The nanobody covered a loop-rich surface of a CoA-binding protein from Actinomycetota, where exposed prolines and aromatic rings lay beside a strand and part of a helix. All structures and outcomes described here came from model predictions, and none was measured experimentally.

Target sequence: MEGWSPPTNEECEEILRAVRSVAIVGVSTNPGRPSNEVAQYLCENATNYEIYFVNPTTTEVLGQPCFPSLSDLPIVPDLVDVFRKLEDVPGVAQESVDVGAQVFWTQFDLWSPEAAKLVLGAGMKLVMDRCLKIEYARFF

Starting nanobody: QVQLQESGGGLVQAGGSLRLSCAVSGIDFSSYIHYWYRQAPGKQRELVAIITRRGDTAYADSAKGRFTISRDNTKNTVYLQMDNLKPEDTAVYYCNAIRGLSQYWGQGTQVTVSS

A model of the two together, with the target as the first chain:
Amino acid sequence: MEGWSPPTNEECEEILRAVRSVAIVGVSTNPGRPSNEVAQYLCENATNYEIYFVNPTTTEVLGQPCFPSLSDLPIVPDLVDVFRKLEDVPGVAQESVDVGAQVFWTQFDLWSPEAAKLVLGAGMKLVMDRCLKIEYARFF
Amino acid sequence: QVQLQESGGGLVQAGGSLRLSCAVSGIDFSSYIHYWYRQAPGKQRELVAIITRRGDTAYADSAKGRFTISRDNTKNTVYLQMDNLKPEDTAVYYCNAIRGLSQYWGQGTQVTVSS
Repeated sequence: MEGWSPPTNEECEEILRAVRSVAIVGVSTNPGRPSNEVAQYLCENATNYEIYFVNPTTTEVLGQPCFPSLSDLPIVPDLVDVFRKLEDVPGVAQESVDVGAQVFWTQFDLWSPEAAKLVLGAGMKLVMDRCLKIEYARFF
Repeated sequence: QVQLQESGGGLVQAGGSLRLSCAVSGIDFSSYIHYWYRQAPGKQRELVAIITRRGDTAYADSAKGRFTISRDNTKNTVYLQMDNLKPEDTAVYYCNAIRGLSQYWGQGTQVTVSS
């Protein structure tokens, strides 16, 4: 996307210190999956965040409610952290725009120019192809 | 010695109201997200309502428009106001508090709605 580049470490830290709520989209119930490991890490270590789970295929993850969509959450999340198939990423981006989230964040291997166009066009901050757990651990 | 104690359940006629309370001790109440769940005989436990640290709320479809969750951080108490009750609302109601990986449950209070 013209005029956008991946955030520097300093920009990433600024994002993470400003966030108060995170929705993890595509979180798995399987402890061996990256989405579950990241969710567990953040719940254990990022207690300054209100963390919500979104996955239409399950109602509970890590003993917490899992909501079918972003629009079902009790709040508008500051940051949307995406663990979905690459083909689904633009749909999650549009949903994030629709609810008014501030940061769109995709995990490793999820590089989507289409999603970038949607969220940047709506004035959201964008992080792609980065692990939220790794970045949080770097700065906290 | 964390305790979540529900009260306010009982028998009520359809169309009536009940207010459930959940008194919480032994944790930093204001830093937890609080929930009401219910479980009817032979059914899975279901989420009824959630209230965030800042007081934002969400409800199951079956509860929307009839139930109101609230919290009082000075009394360490979570409430569920239940109006226009139906026989289908008959269940044991549980309060639940979550912060990160820590979670605590109450023992439950029976709500029975007669036709």

Residues are numbered sequentially along each chain, not by an antibody scheme. In the starting complex, the binder's CDR1 touched target Glu50, Tyr52 and Pro65, while CDR2 lay on Pro74 and Ile75 and hydrogen-bonded to Thr47 and Glu50. CDR3 reached target Gly63, Gln64 and the helical residues Gln40, Cys43 and Glu44. In the binder's framework, Leu47 packed against target Pro65 and Phe67, and Arg45 formed a salt bridge with target Glu60. Each mutant was made from, and compared with, the best design so far.

## Mutant 1: T52W

Binder Thr52, in CDR2, rested against target Pro74. With tryptophan in its place, predicted binding was essentially unchanged, and the starting design was retained.

The indole reached target Glu50, Tyr52 and Phe67 as well as Pro74, but the pose shifted. Binder Ser31, Ile50 and Arg53 gained contacts, while Ile33, Tyr35 and Leu47 lost their packing on target Glu50, Pro65 and Phe67, respectively. Gains and losses may have cancelled.

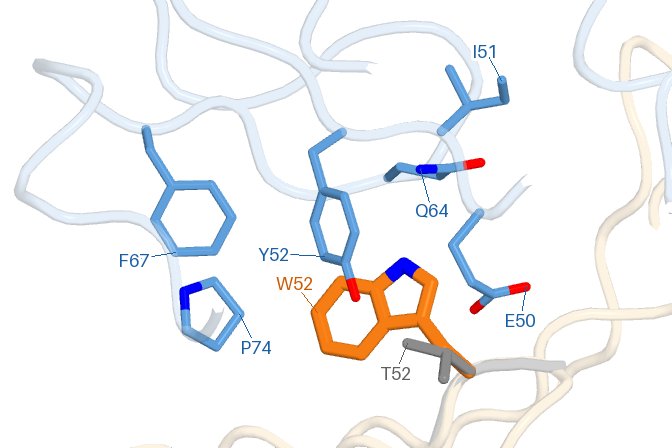
T52W near target Glu50, Tyr52, Phe67 and Pro74, with the old side chain gray, the new one orange and target residues blue. Only one of the repeated predictions is pictured each time, with dashes for its possible hydrogen bonds; only those that persist from model to model count as bonds in the text.

## Mutant 2: Y35E

In CDR1, binder Tyr35 packed against target Pro65. Changing it to glutamate made predicted affinity fall sharply.

The model could not place this mutant reliably. Aromatic faces stack well on proline rings, and a flexible, charged side chain probably made a poor substitute.

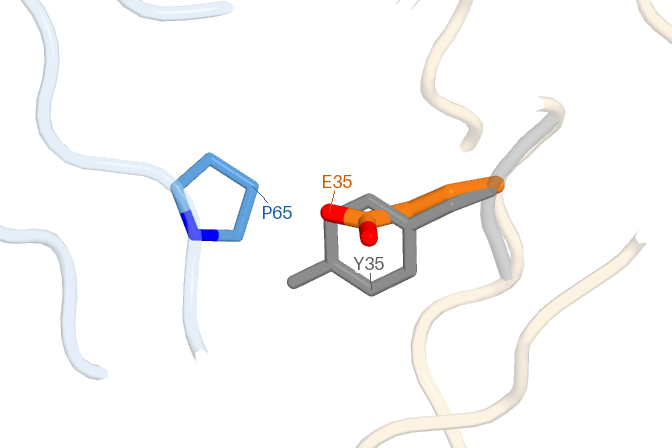
Y35E beside target Pro65, overlaid on the earlier pose.

## Mutant 3: I50H/A58I

Binder Ile50 and Ala58, both in CDR2, shared target Pro74 as a partner. Their joint replacement was strongly disfavored by the calculation.

No dependable binding mode emerged. Histidine added polarity to a nonpolar contact and isoleucine added branching close to the backbone, but their effects could not be separated.

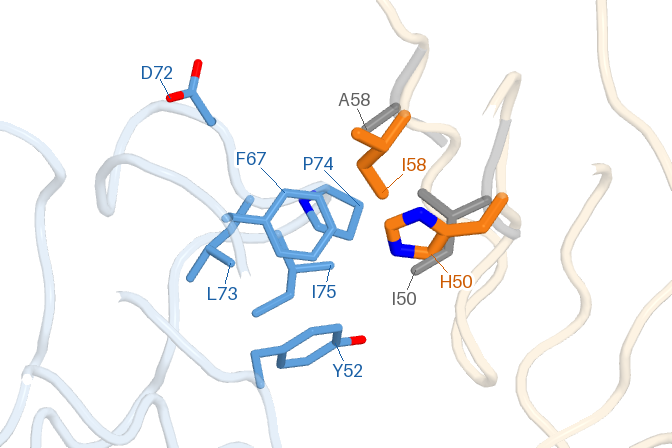
I50H/A58I overlaid on the earlier pose, near target Tyr52, Phe67 and Pro74.

## Mutant 4: I50E

Glutamate alone replaced binder Ile50, which had lain against target Pro74. The modelled interaction got much weaker.

The binder's position became uncertain. Covering a carboxylate with a proline ring would strip away water without supplying a polar partner, a likely source of the penalty.

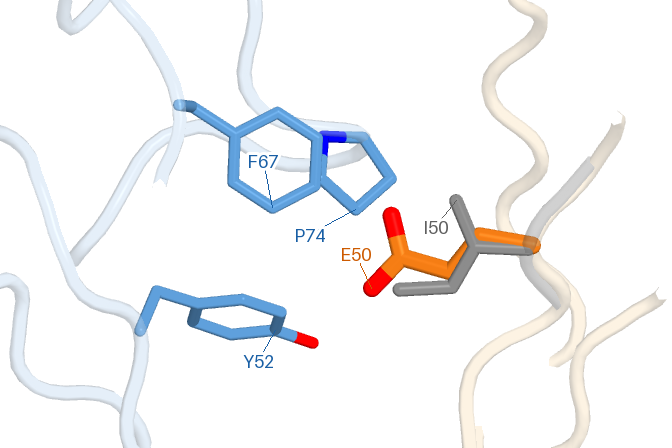
I50E overlaid on the earlier pose, with target Tyr52, Phe67 and Pro74.

## Mutant 5: A58D

The methyl group of binder Ala58 touched target Pro74. The predicted effect of aspartate there was strongly negative.

No reliable complex was obtained. The new charge presumably suited neither the proline nor the nearby acidic target residue Asp72.

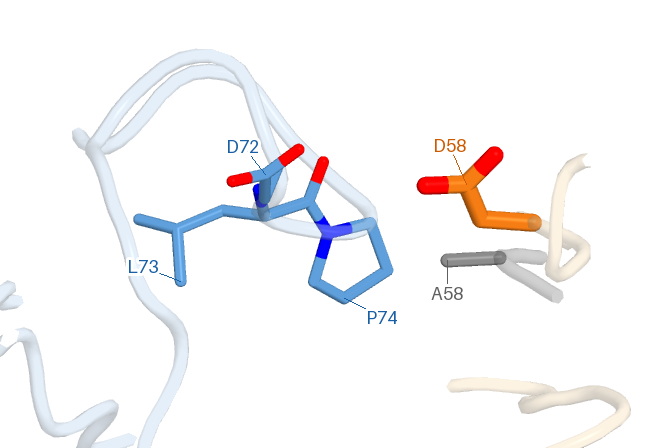
A58D with target Asp72, Leu73 and Pro74.

## Mutant 6: I50K

This mutation put lysine in place of binder Ile50, the neighbor of target Pro74. Predicted binding was greatly reduced.

The pose was again unresolved. Since both charge signs had been disfavored as single mutations, the position appeared to need nonpolar packing.

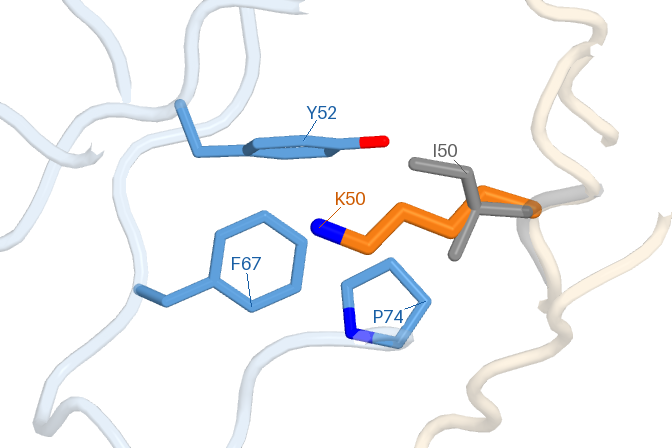
I50K overlaid on the earlier pose, next to target Tyr52, Phe67 and Pro74.

## Mutant 7: Y35D/R54F/T57H

Binder Tyr35 lay on target Pro65, whereas Arg54 and Thr57 in CDR2 only grazed target Glu50 and Pro74, respectively. With all three mutated, predicted affinity fell steeply.

The model found no convincing placement. Aspartate at position 35 resembled the earlier glutamate and may have been enough to cause the loss, although the other mutations could have contributed.

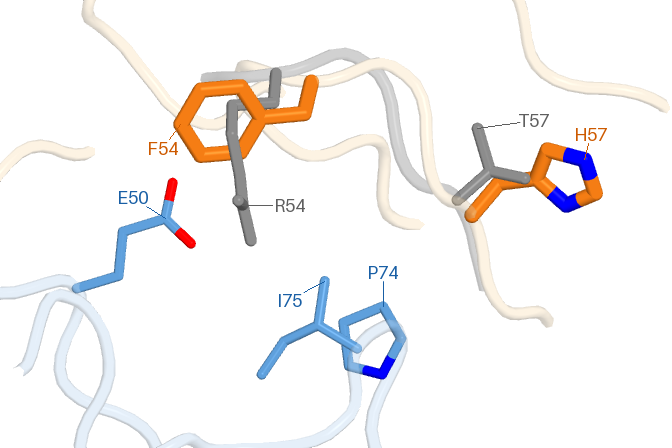
R54F and T57H near target Glu50, Pro74 and Ile75.

## Mutant 8: Y35N/G100D/L101F

Alongside the change to Tyr35, the binder's contact with target Pro65, came two in CDR3. Binder Gly100 had brushed target Cys43 and Gln64, and Leu101 had packed against target Gln40, Cys43 and Glu44. The combination was disfavored by the calculation.

Its pose was too uncertain to interpret. Loss of the ring on Pro65, an added acid near Glu44 and extra bulk against the target helix were all possible causes.

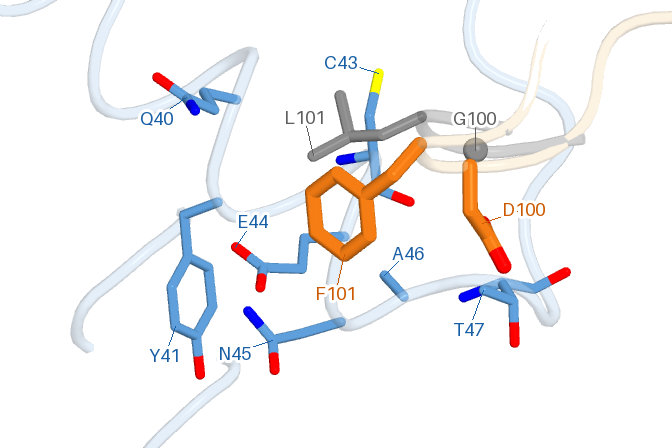
G100D and L101F overlaid on the earlier pose, near target Gln40, Cys43, Glu44 and Thr47.

## Mutant 9: I50R/G100E/L101F

Binder Ile50 covered target Pro74, Gly100 skimmed target Cys43 and Gln64, and Leu101 lay along the target helix. Mutating them together made the modelled interaction far weaker.

No trustworthy arrangement was found. A charge at position 50 fitted the earlier pattern, so the result said little about either CDR3 mutation.

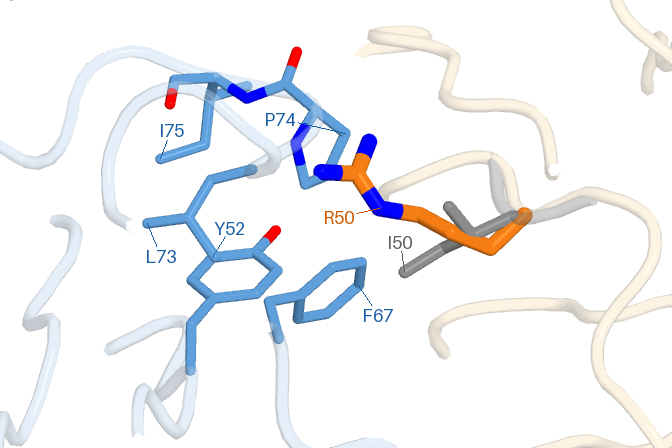
I50R overlaid on the earlier pose, with target Tyr52, Phe67, Pro74 and Ile75.

## Mutant 10: Q103N

Binder Gln103, in CDR3, packed against target Gly63 and hydrogen-bonded to its backbone. When it was shortened to asparagine, predicted affinity rose markedly, and this mutant became the best design so far.

Asn103 kept the hydrogen bond but no longer made the packing contact. A shorter amide may have made the same bond with less strain or less loss of flexibility, though the contacts alone did not explain so large a gain.

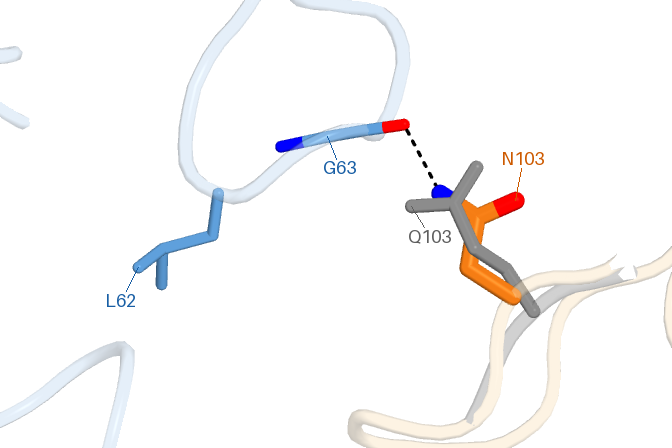
Q103N beside target Leu62 and Gly63.

## Mutant 11: L101W

In the design carrying Q103N, tryptophan replaced binder Leu101, which had fitted against target Gln40, Cys43 and Glu44. Predicted binding was severely reduced.

The model no longer settled on a pose. The rigid indole was probably too large for this part of the helix, consistent with the losses in both mutants containing L101F.

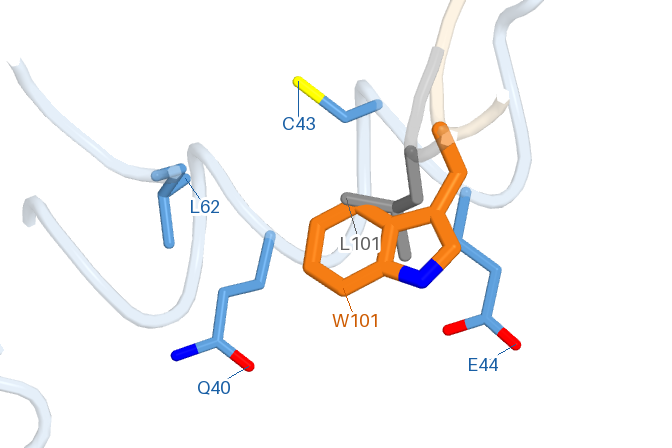
L101W with target Gln40, Cys43, Glu44 and Leu62.

## Mutant 12: Y35S/A58T

Binder Tyr35 and Ala58 contacted target Pro65 and Pro74, respectively. Giving both positions small hydroxyl side chains had a strongly negative predicted effect.

The placement was unreliable. Serine may have left Pro65 uncovered, and threonine, like isoleucine earlier, brought branching to position 58. Neither mutation was tested alone.

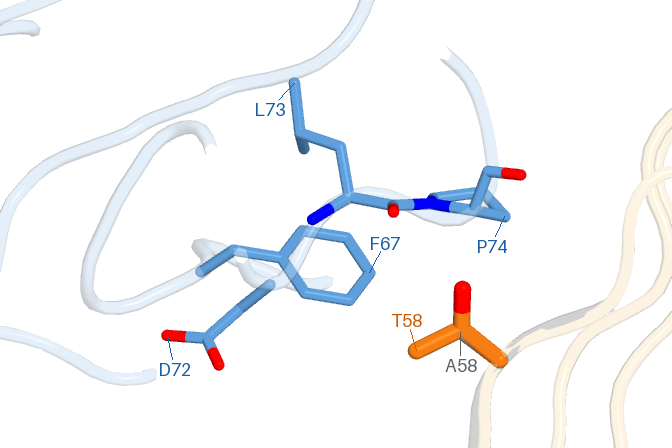
A58T overlaid on the earlier pose, near target Phe67, Asp72 and Pro74.

## Mutant 13: H34F/A58Y

Binder His34, in CDR1, had no persistent target contact, while Ala58 touched target Pro74. With phenylalanine and tyrosine at these positions, predicted affinity fell.

Phe34 made no lasting contact either. Tyr58 packed on target Phe67 and Pro74, and the backbone of binder Gly100 gained a hydrogen bond to target Gln64. However, binder Leu47 lost target Phe67 and binder Ile50 lost target Pro74. Tyrosine may have merely displaced existing packing, or H34F may have disturbed the binder itself.

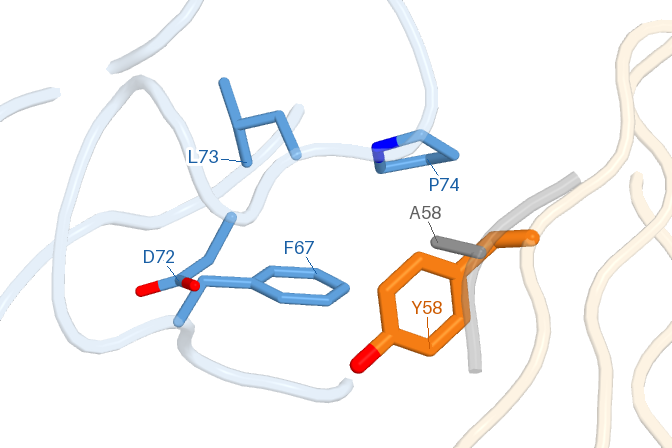
A58Y with target Phe67, Asp72, Leu73 and Pro74.

## Mutant 14: Y35H/R99K/G100N

Binder Tyr35 sat on target Pro65. In CDR3, Arg99 made only glancing contact with target Thr47, as did Gly100 with target Cys43 and Gln64. The triple mutant was favored by the calculation and became the best design so far, with Q103N retained.

His35 still packed on Pro65, suggesting that a smaller aromatic ring could fill that role. Asn100 hydrogen-bonded to the backbone of target Cys43 and packed on Thr47. Lys99 had no stable contact, and binder Ile33 lost its packing on target Glu50. The gain could not be assigned to one mutation.

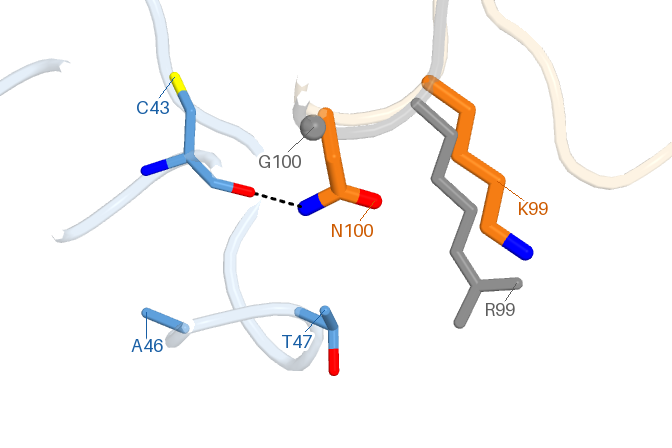
R99K and G100N near target Cys43, Ala46 and Thr47.

## Mutant 15: A58W/N100G

Tryptophan replaced binder Ala58 on target Pro74, and binder Asn100, which had engaged target Cys43 and Thr47, reverted to glycine. Predicted binding was improved, making this the best design so far.

Trp58 packed on target Phe67 and Pro74 and hydrogen-bonded to the backbone of Asp72, while the Gly100 backbone bonded to target Gln64. Binder Ile33 recovered its contact with target Glu50, and binder Arg53 gained hydrogen bonds to target Thr47 and Glu50. As in mutant 13, binder Leu47 and Ile50 lost their contacts with Phe67 and Pro74. The indole plausibly compensated by combining broad packing with a hydrogen-bond donor, but the reversion may also have helped.

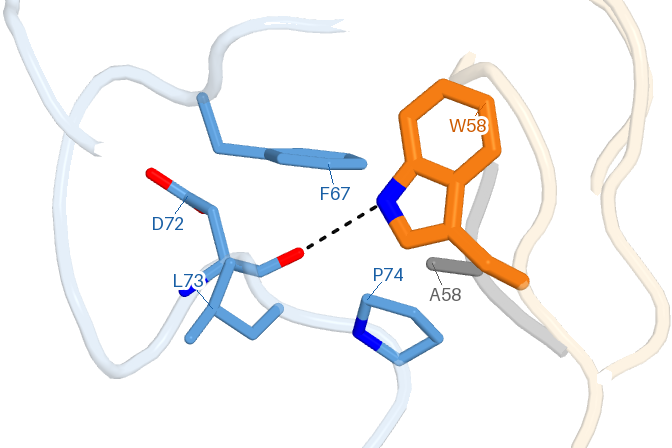
A58W against target Phe67, Asp72, Leu73 and Pro74.

## Mutant 16: W58Y

Binder Trp58, which contacted target Phe67, Pro74 and the Asp72 backbone, was changed to tyrosine. The modelled interaction got weaker.

Tyr58 preserved both packing contacts but lacked the hydrogen bond. This single mutation suggested that the indole NH, perhaps together with the larger ring surface, gave tryptophan its advantage.

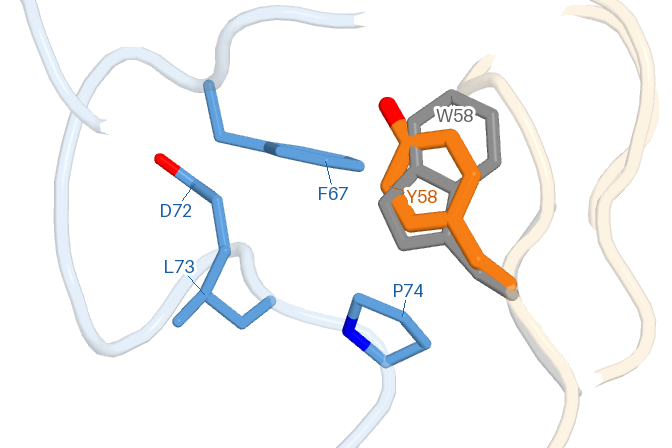
W58Y with target Phe67, Asp72, Leu73 and Pro74.

## Final design and target preferences

The best design overall was mutant 15, which carried Y35H/A58W/R99K/Q103N. Its predicted binding was far better than that of the starting nanobody, and its interface was modelled with confidence.

Final nanobody: QVQLQESGGGLVQAGGSLRLSCAVSGIDFSSYIHHWYRQAPGKQRELVAIITRRGDTWYADSAKGRFTISRDNTKNTVYLQMDNLKPEDTAVYYCNAIKGLSNYWGQGTQVTVSS

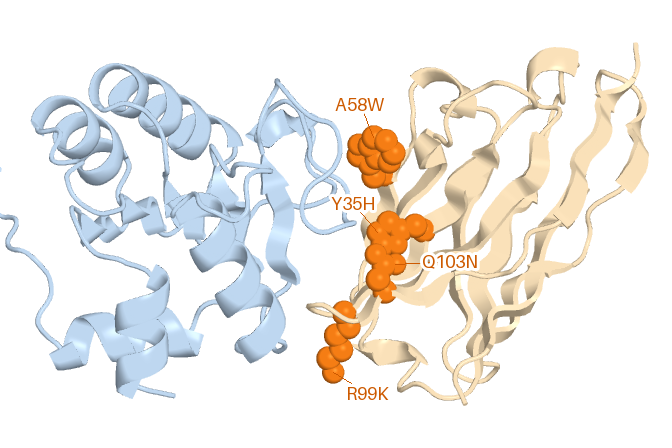
The final complex, with the target pale blue, the binder pale orange and side chains differing from the start as orange spheres.

The predictions favored a binder that covered the target's exposed rings: an aromatic residue at position 35 on Pro65, isoleucine at position 50 near Phe67 and Pro74, and tryptophan at position 58 spanning those two residues while bonding to the Asp72 backbone. Leucine at position 101 suited the target helix, and asparagine at position 103, the only single mutation that raised predicted affinity, suited the Gly63 backbone. Binder Arg53 and Gly100 supplied further hydrogen bonds in the final model. Position 52 tolerated tryptophan without net benefit.

The calculations argued against charge at binder positions 35, 50 and 58, and against tryptophan at 101. Small polar residues at 35, branched residues at 58 and phenylalanine at 101 also appeared best avoided, although they were tested only alongside other mutations.